# Side-chain swaps in an antibody Fv against an HMA domain-containing protein

The target is an HMA domain-containing protein from a Porphyromonadaceae bacterium.

Target sequence (residues unprefixed): MQKSIYHIEKMDCPSEEQLIRMKLEPMEGIQSLVFDLPGRTLEVYHTADADAILSALETLQLQSTRGGGFHHCRERGVPHIAVG

Starting Fv (heavy chain H:, light chain L:, each numbered sequentially): VH: QVQLQQPGAELVKPGASVKLSCKASGYDFTYSIMHWVKQRPGRGLEWIGRIIPFNDRTAYNEKFKSKATLTVDKPSSTAYMALSSLTSADSAVYYCARDRLFGPVAMDYWGQGTTLTVSS VL: QAVVTQESALTTSPGETVTLTCRSSTGAVTGGDLANWVQEKPDHLFTGLIGGTSKRVPGVPARFSGSLIGDKAALTITGGQTEDEAIYFCALHDSGLWVFGGGTKLTVL

This is the structural model for those sequences.
């Protein structure tokens, strides 16, 4: 059982947390995820390869967004606009 | 069963714009990723970009950043790629390809492709 | 600006094992490149085979396997069949972006 810590710059609201959970939780060898949204960190307890976990996270591109668009952190029923 | 339905062909004039569609069924469109790929005869495949319907986040190959715009319509489970300022170099077959989101596998199911012809 | 390089063509026979390779211009291919393999059959029919270097797409025959061999990603077809005649593309991931190789035409005689 290993622990890895990842920094995810665009992870600043619950909708990014949910997306990351959907990406990682079904992967073989993922035990648990611990999110710190203010710190933009994710702790992963795992037996899976840590580099494969990082690459899976990178497919979500939470470190950059296309110009002219807002990073839209929208929760159900509460609209707001954030640049993440 | 997963299906990605694309129109077979589009004929457009140089300088125009076109919006190519990809209608998805048989899976959870919102919690997925849709990729777009260009194929020209003898030139292989070029990855254009992808969009995540859940949050509308996009990523583009730098070559296509000023050419392509990816959008989705979640109620109809349809992905779109708009191509602007068309030239003969844009004549190609364009595919949409699904990524289930979870895990490291990308582009597991592909549409049949739309043949775009840019001609006077 | 990675360039992804594959053999242009390979020939095999039914029952034989053949290995296709995928190399990156930026260095050794690793598990972090999430190597994907896609098959194109003659009528522009594309099917994903493998992702994440070695993870087989559900429904893909067990004769297809993915691995890292030396500095390259590899697709191995163990006991190839005549219907495996196709073009095989690899794709490598870097920082949320994908690059396809030029494709390998596999002929089965």
């Amino acid at each position: 059982m290993q622990k890895s810590i990842y920094h995810i710059e665009k992870m600043d609201c619950p909708s990014e947390e949910q997306l990351i959970r959907m990406k990682l939780e079904p992967m073989e060898g993922i035990q648990s995820l611990v999110f710190d949204l203010p710190g933009r960190t994710l702790e992963v307890y795992h037996t899976a390869d840590a580099d494969a976990i990082l690459s899976a996270l990178e497919t979500l591109q939470l470190q950059s967004t296309r110009g002219g668009g807002f990073h839209h952190c929208r929760e159900r029923g509460v609209p707001h606009i954030a640049v993440g | 069963q997963v299906q990605l339905q694309q129109p077979g062909a589009e004929l457009v004039k140089p300088g125009a714009s076109v919006k190519l569609s990809c209608k998805a069924s048989g899976y959870d469109f919102t919690y997925s990723i849709m990729h777009w790929v260009k194929q020209r005869p003898g030139r292989g495949l070029e990855w254009i970009g992808r969009i995540i319907p859940f949050n509308d986040r996009t990523a583009y190959n730098e070559k296509f950043k000023s050419k392509a715009t990816l959008t989705v319509d979640k109620p109809s489970s349809t992905a779109y790629m708009a191509l602007s300022s068309l030239t003969s170099a844009d004549s190609a077959v364009y595919y949409c390809a699904r990524d289930r989101l979870f895990g490291p596998v990308a582009m597991d199911y592909w549409g049949q492709g739309t043949t775009l012809t840019v001609s006077s | 600006q990675a360039v992804v390089t594959q053999e242009s063509a390979l020939t095999t026979s039914p029952g034989e094992t053949v290995t296709l390779t995928c190399r990156s211009s930026t260095g050794a291919v690793t598990g972090g490149d999430l190597a994907n393999w896609v098959q194109e059959k003659p009528d522009h029919l594309f099917t994903g085979l493998i992702g994440g270097t070695s993870k087989r797409v559900p429904g893909v025959p067990a004769r297809f396997s993915g691995s890292l061999i030396g500095d390259k990603a590899a697709l191995t077809i163990t006991g190839g069949q005549t219907e495996d005649e196709a073009i095989y593309f690899c794709a490598l991931h870097d920082s949320g972006l994908w690059v396809f190789g030029g494709g390998t035409k596999l002929t089965v005689l």

All structures and outcomes here are computed predictions, so experiments might show something different.

## L:L97F

Q: What does enlarging L:Leu97 in CDR-L3 to phenylalanine do?

A: The variant scores about level with the starting design, which remains the current lead. Neither can be placed reliably on the target, so there are no contacts to interpret.

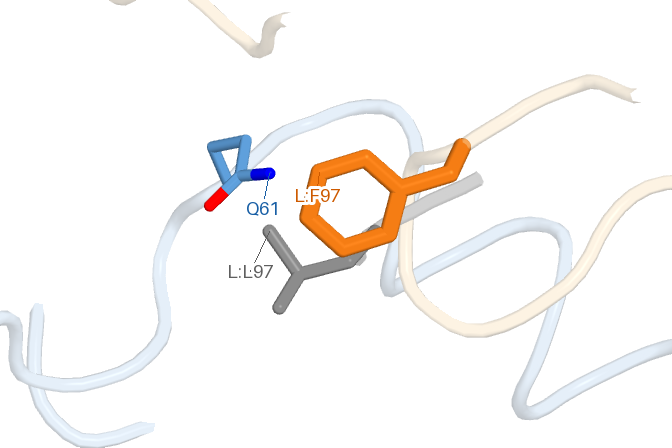
L:L97F beside target Gln61, with the old side chain gray, the new one orange and the target blue. Here and below, any dashes link polar atoms that lie close in one sampled model; the text follows the consensus of the predictions, so the two can differ.

## H:D99Y

Q: What if tyrosine replaces the acidic H:Asp99 in CDR-H3?

A: It scores below the current lead and is dropped. The binding mode is still uncertain, leaving the decline unexplained.

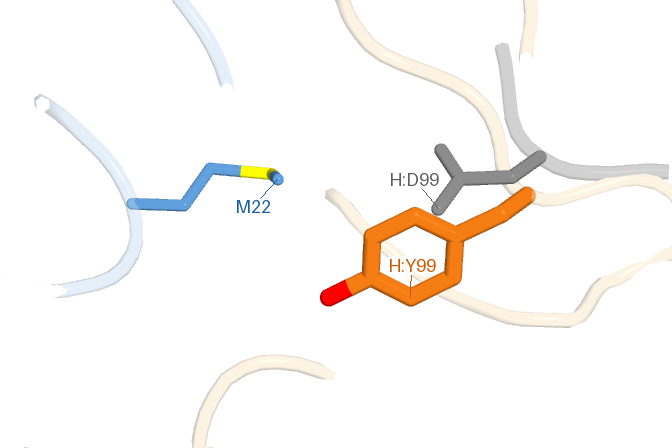
H:D99Y near target Met22, with the old binder laid onto the new pose.

## H:F102W

Q: How does tryptophan compare with H:Phe102 in CDR-H3?

A: This variant scores above the start and becomes the current lead. A credible pose emerges, with H:Trp102 resting against target Met22 and Pro26. The broader ring may suit these nonpolar side chains.

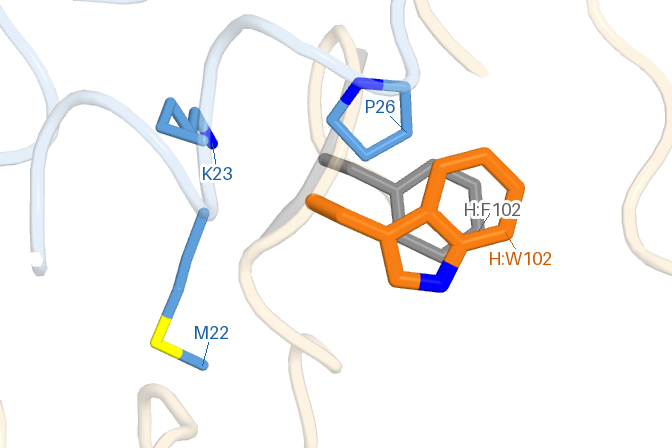
H:F102W with target Met22, Lys23 and Pro26.

## H:G103F

Q: What happens when neighbouring H:Gly103 becomes phenylalanine?

A: The result is roughly a tie, so glycine stays. Its backbone hydrogen-bonds to target Lys23, including main chain to main chain, whereas phenylalanine only grazes that residue. The contacts do not explain why losing these bonds costs so little.

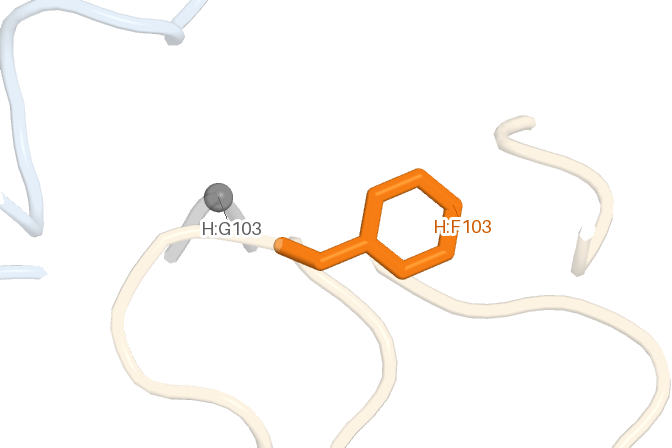
H:G103F, with the old binder laid onto the new pose.

## L:G31N

Q: How does asparagine fare in place of L:Gly31 in CDR-L1?

A: It scores on a par with the current lead and is not kept. Glycine skims target Asp49 and Ala52, while asparagine settles against Asp49. Closer contact here apparently adds little.

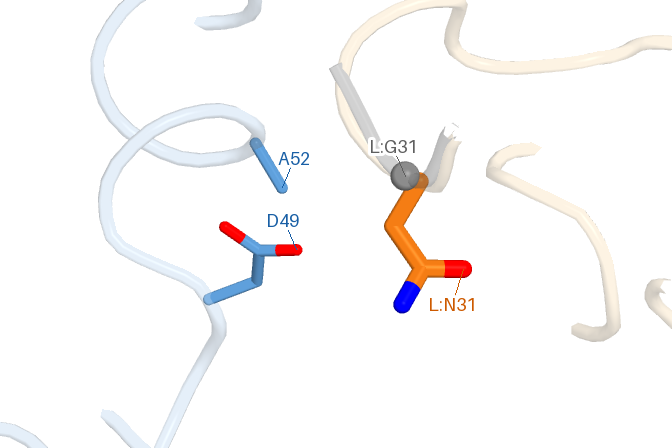
L:G31N with target Asp49 and Ala52.

## H:L101Q

Q: What follows from swapping H:Leu101 in CDR-H3 for glutamine?

A: The variant scores far below the current lead, so leucine stays. Leucine lies against Leu19 and Met22 on a target helix, and its backbone hydrogen-bonds to Lys23. With glutamine, no reliable pose remains, probably because a polar amide is a poor partner for this greasy patch.

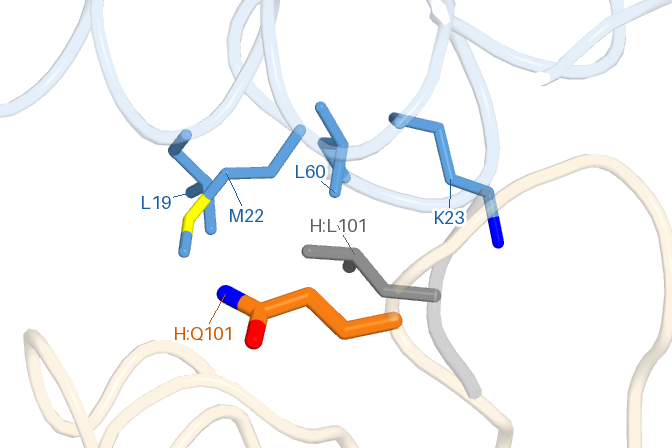
H:L101Q with target Leu19, Met22, Lys23 and Leu60.

## H:W102D

Q: What if H:Trp102 becomes a small, charged aspartate?

A: The two score about alike, and tryptophan is retained. Aspartate only brushes target Met22 and Pro26, where the ring packed. Other changes may compensate: the H:Arg100 backbone bonds to Lys23, L:His93 meets Glu58, and H:Arg57 no longer sits close to the like-charged Lys10. A large ring is evidently not essential here.

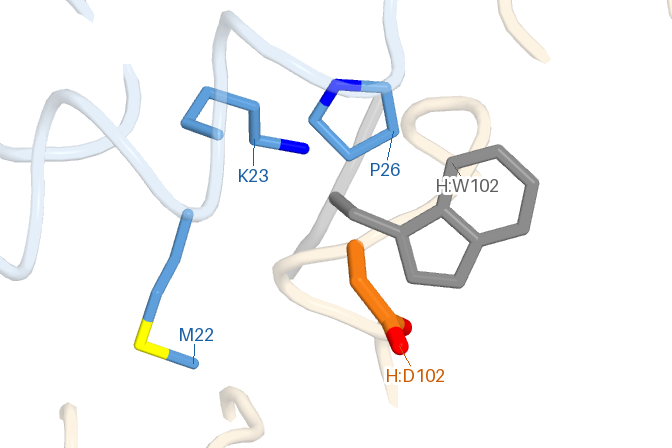
H:W102D with target Met22, Lys23 and Pro26.

## H:G103N

Q: What does asparagine do in place of H:Gly103?

A: It scores below the current lead and is discarded. Glycine's backbone bonds to target Lys23 give way to an uncertain pose. The loop may prefer glycine's flexibility, though phenylalanine's tie argues against size alone as the cause.

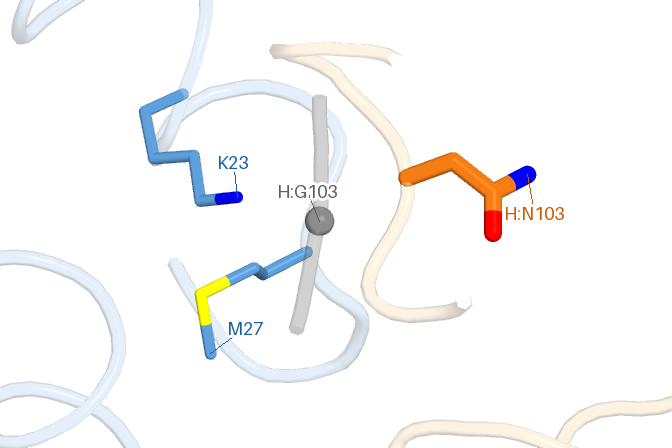
H:G103N with target Lys23 and Met27.

## L:G32K

Q: How does the design respond when L:Gly32 in CDR-L1 becomes lysine?

A: Scoring above the current lead, this variant takes its place. The backbone hydrogen bond to target Ser55 persists, and the new side chain lies against Asp51, where a positive charge is plausibly welcome.

Elsewhere, H:Asp99 forms a salt bridge with Lys23, H:Pro104 meets Met27, and L:His93 bonds to Ser55. H:Leu101 loses its Leu19 contact and its bond to Lys23, so the effect may not be purely local.

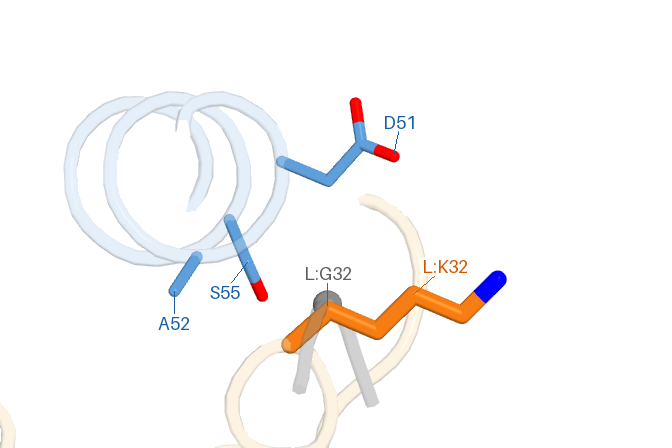
L:G32K with target Asp51, Ala52 and Ser55.

## H:G103T

Q: What comes of exchanging H:Gly103 for threonine?

A: Threonine scores below glycine, which stays. The backbone bonds to target Lys23 dwindle to a light touch, perhaps because the branched residue reshapes the loop. The newly gained H:Asp99, H:Pro104 and L:His93 contacts also vanish, although H:Leu101 recovers those it lost.

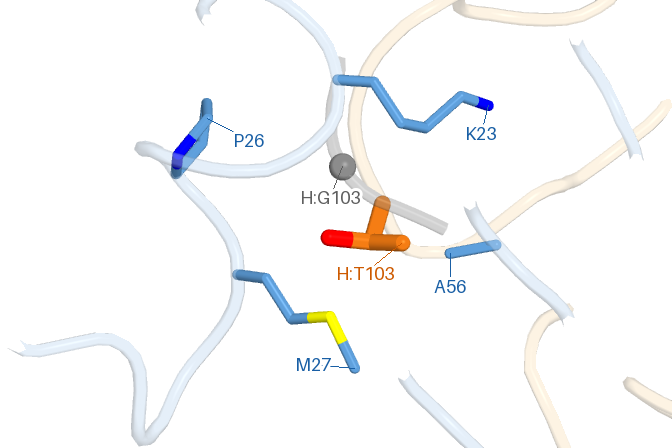
H:G103T with target Lys23, Pro26, Met27 and Ala56.

## L:G96A

Q: What is the effect of turning L:Gly96 in CDR-L3 into alanine?

A: The swap scores below the current lead and is left behind. Both residues make only faint contact with target Glu58 and Gln61. H:Arg50 gains a hydrogen bond to Gln61, but H:Ala59 leaves Gln61, H:Pro104 leaves Met27, and the H:Asp99 salt bridge breaks. The added methyl seems to act indirectly.

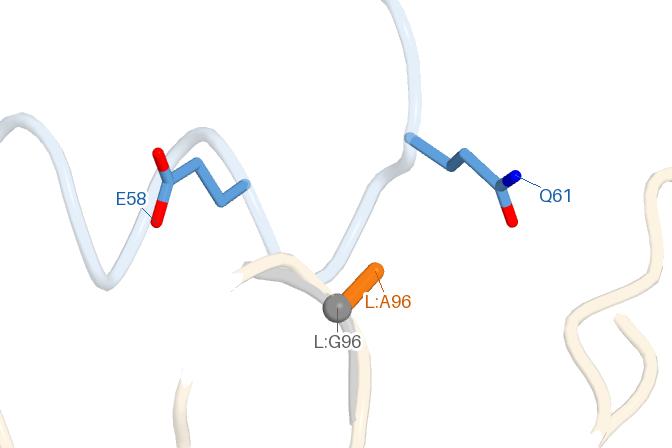
L:G96A near target Glu58 and Gln61, with the old binder laid onto the new pose.

## H:Y31F

Q: What if H:Tyr31 in CDR-H1 becomes phenylalanine?

A: The variant scores below the current lead, so tyrosine remains. Tyrosine spans target Gln18, Leu19 and Met22, while phenylalanine keeps only Met22. H:Trp102 shifts from Pro26 to Met22, and Lys23 loses its salt bridge and its main-chain bond with H:Gly103. The hydroxyl may help seat the ring on this partly polar surface.

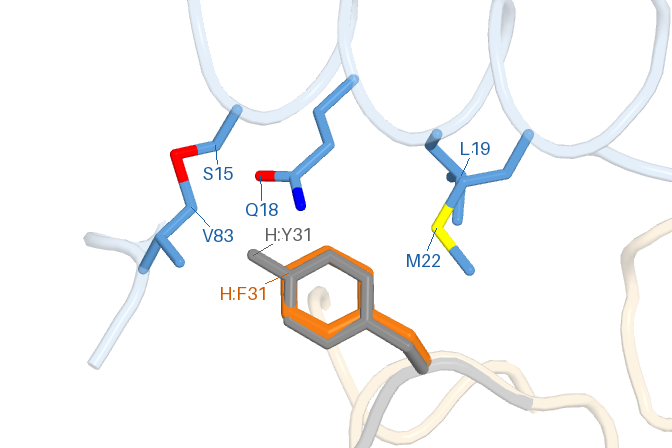
H:Y31F near target Ser15, Gln18, Leu19 and Met22, with the old binder laid onto the new pose.

## H:R50M

Q: How does methionine compare with H:Arg50 in CDR-H2?

A: Methionine scores above arginine and joins the current lead. It keeps the packing against target Gln61 but gives up a hydrogen bond to the Thr59 backbone. H:Arg57 now also meets Gln61, and the L:Gly96 backbone bonds to it, suggesting that a smaller, neutral side chain lets Gln61 settle between the loops.

The H:Asp99 salt bridge, the H:Pro104 contact with Met27 and the L:His93 bond to Ser55 all disappear, so these appear dispensable.

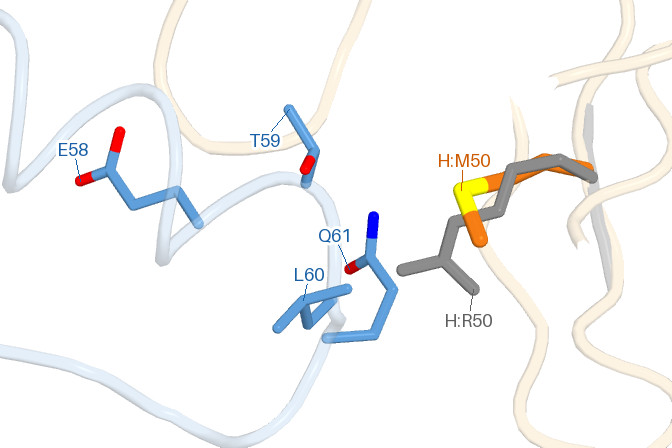
H:R50M with target Glu58, Thr59, Leu60 and Gln61.

## H:L101V

Q: What does shortening H:Leu101 to valine do?

A: This swap scores above the current lead and is carried forward. Leucine by now packs only against target Met22, whereas valine meets both Met22 and Lys23. H:Tyr31 gains a hydrogen bond to Ser15 and L:His93 reaches Glu58, while H:Arg57 leaves Leu62. Unlike glutamine, valine keeps the position nonpolar, and its compact shape may fit the helix more closely.

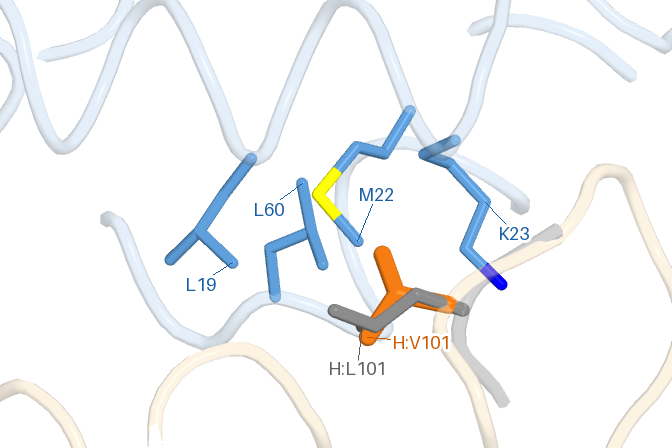
H:L101V with target Leu19, Met22, Lys23 and Leu60.

## H:I33Y

Q: What happens when H:Ile33 in CDR-H1 becomes tyrosine?

A: It scores below the current lead, and isoleucine stays. Isoleucine scarcely reaches target Thr59 and Leu60. Tyrosine presses against both and against Lys23, hydrogen-bonding to Lys23 and Thr59. H:Phe54 also gains contact with Leu19, H:Arg57 with Leu62, and the H:Val101 backbone with Lys23.

However, H:Tyr31 loses its Ser15 bond and Gln18 contact, and H:Trp102 leaves Pro26. The bulky ring may create its contacts at the expense of more useful ones.

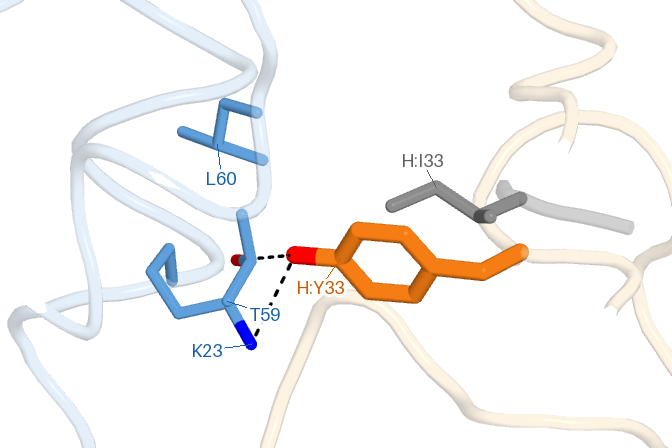
H:I33Y with target Lys23, Thr59 and Leu60.

## H:R50M, H:L101V, H:F102W and L:G32K together

The best design carries these four swaps, scores far above the start and has a confidently predicted interface.

Its sequence: VH: QVQLQQPGAELVKPGASVKLSCKASGYDFTYSIMHWVKQRPGRGLEWIGMIIPFNDRTAYNEKFKSKATLTVDKPSSTAYMALSSLTSADSAVYYCARDRVWGPVAMDYWGQGTTLTVSS VL: QAVVTQESALTTSPGETVTLTCRSSTGAVTGKDLANWVQEKPDHLFTGLIGGTSKRVPGVPARFSGSLIGDKAALTITGGQTEDEAIYFCALHDSGLWVFGGGTKLTVL

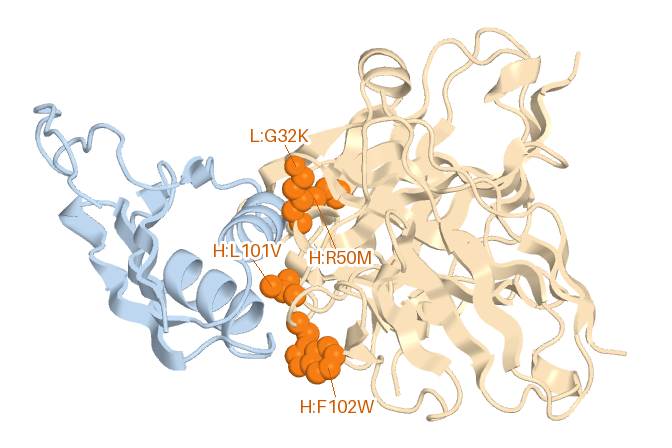
The final complex, with the target pale blue, the binder pale orange and the changed side chains as orange spheres.

## What the target wants

Along the target stretch from Ser15 to Pro26, the predictions favor tyrosine at H:31, a compact nonpolar residue at H:101, and glycine at H:103 with its backbone bonded to Lys23. Tryptophan suits H:102, although aspartate does about as well.

From target Asp51 to Gln61, they favor lysine at L:32 beside Asp51, neutral methionine at H:50 against Gln61, and glycine at L:96.

They disfavor polar glutamine at H:101 most strongly, along with removing the H:Tyr31 hydroxyl, asparagine or threonine at H:103, and tyrosine at H:33 or H:99. Extra contacts alone do not ensure stronger predicted binding, so each should be weighed against what it displaces.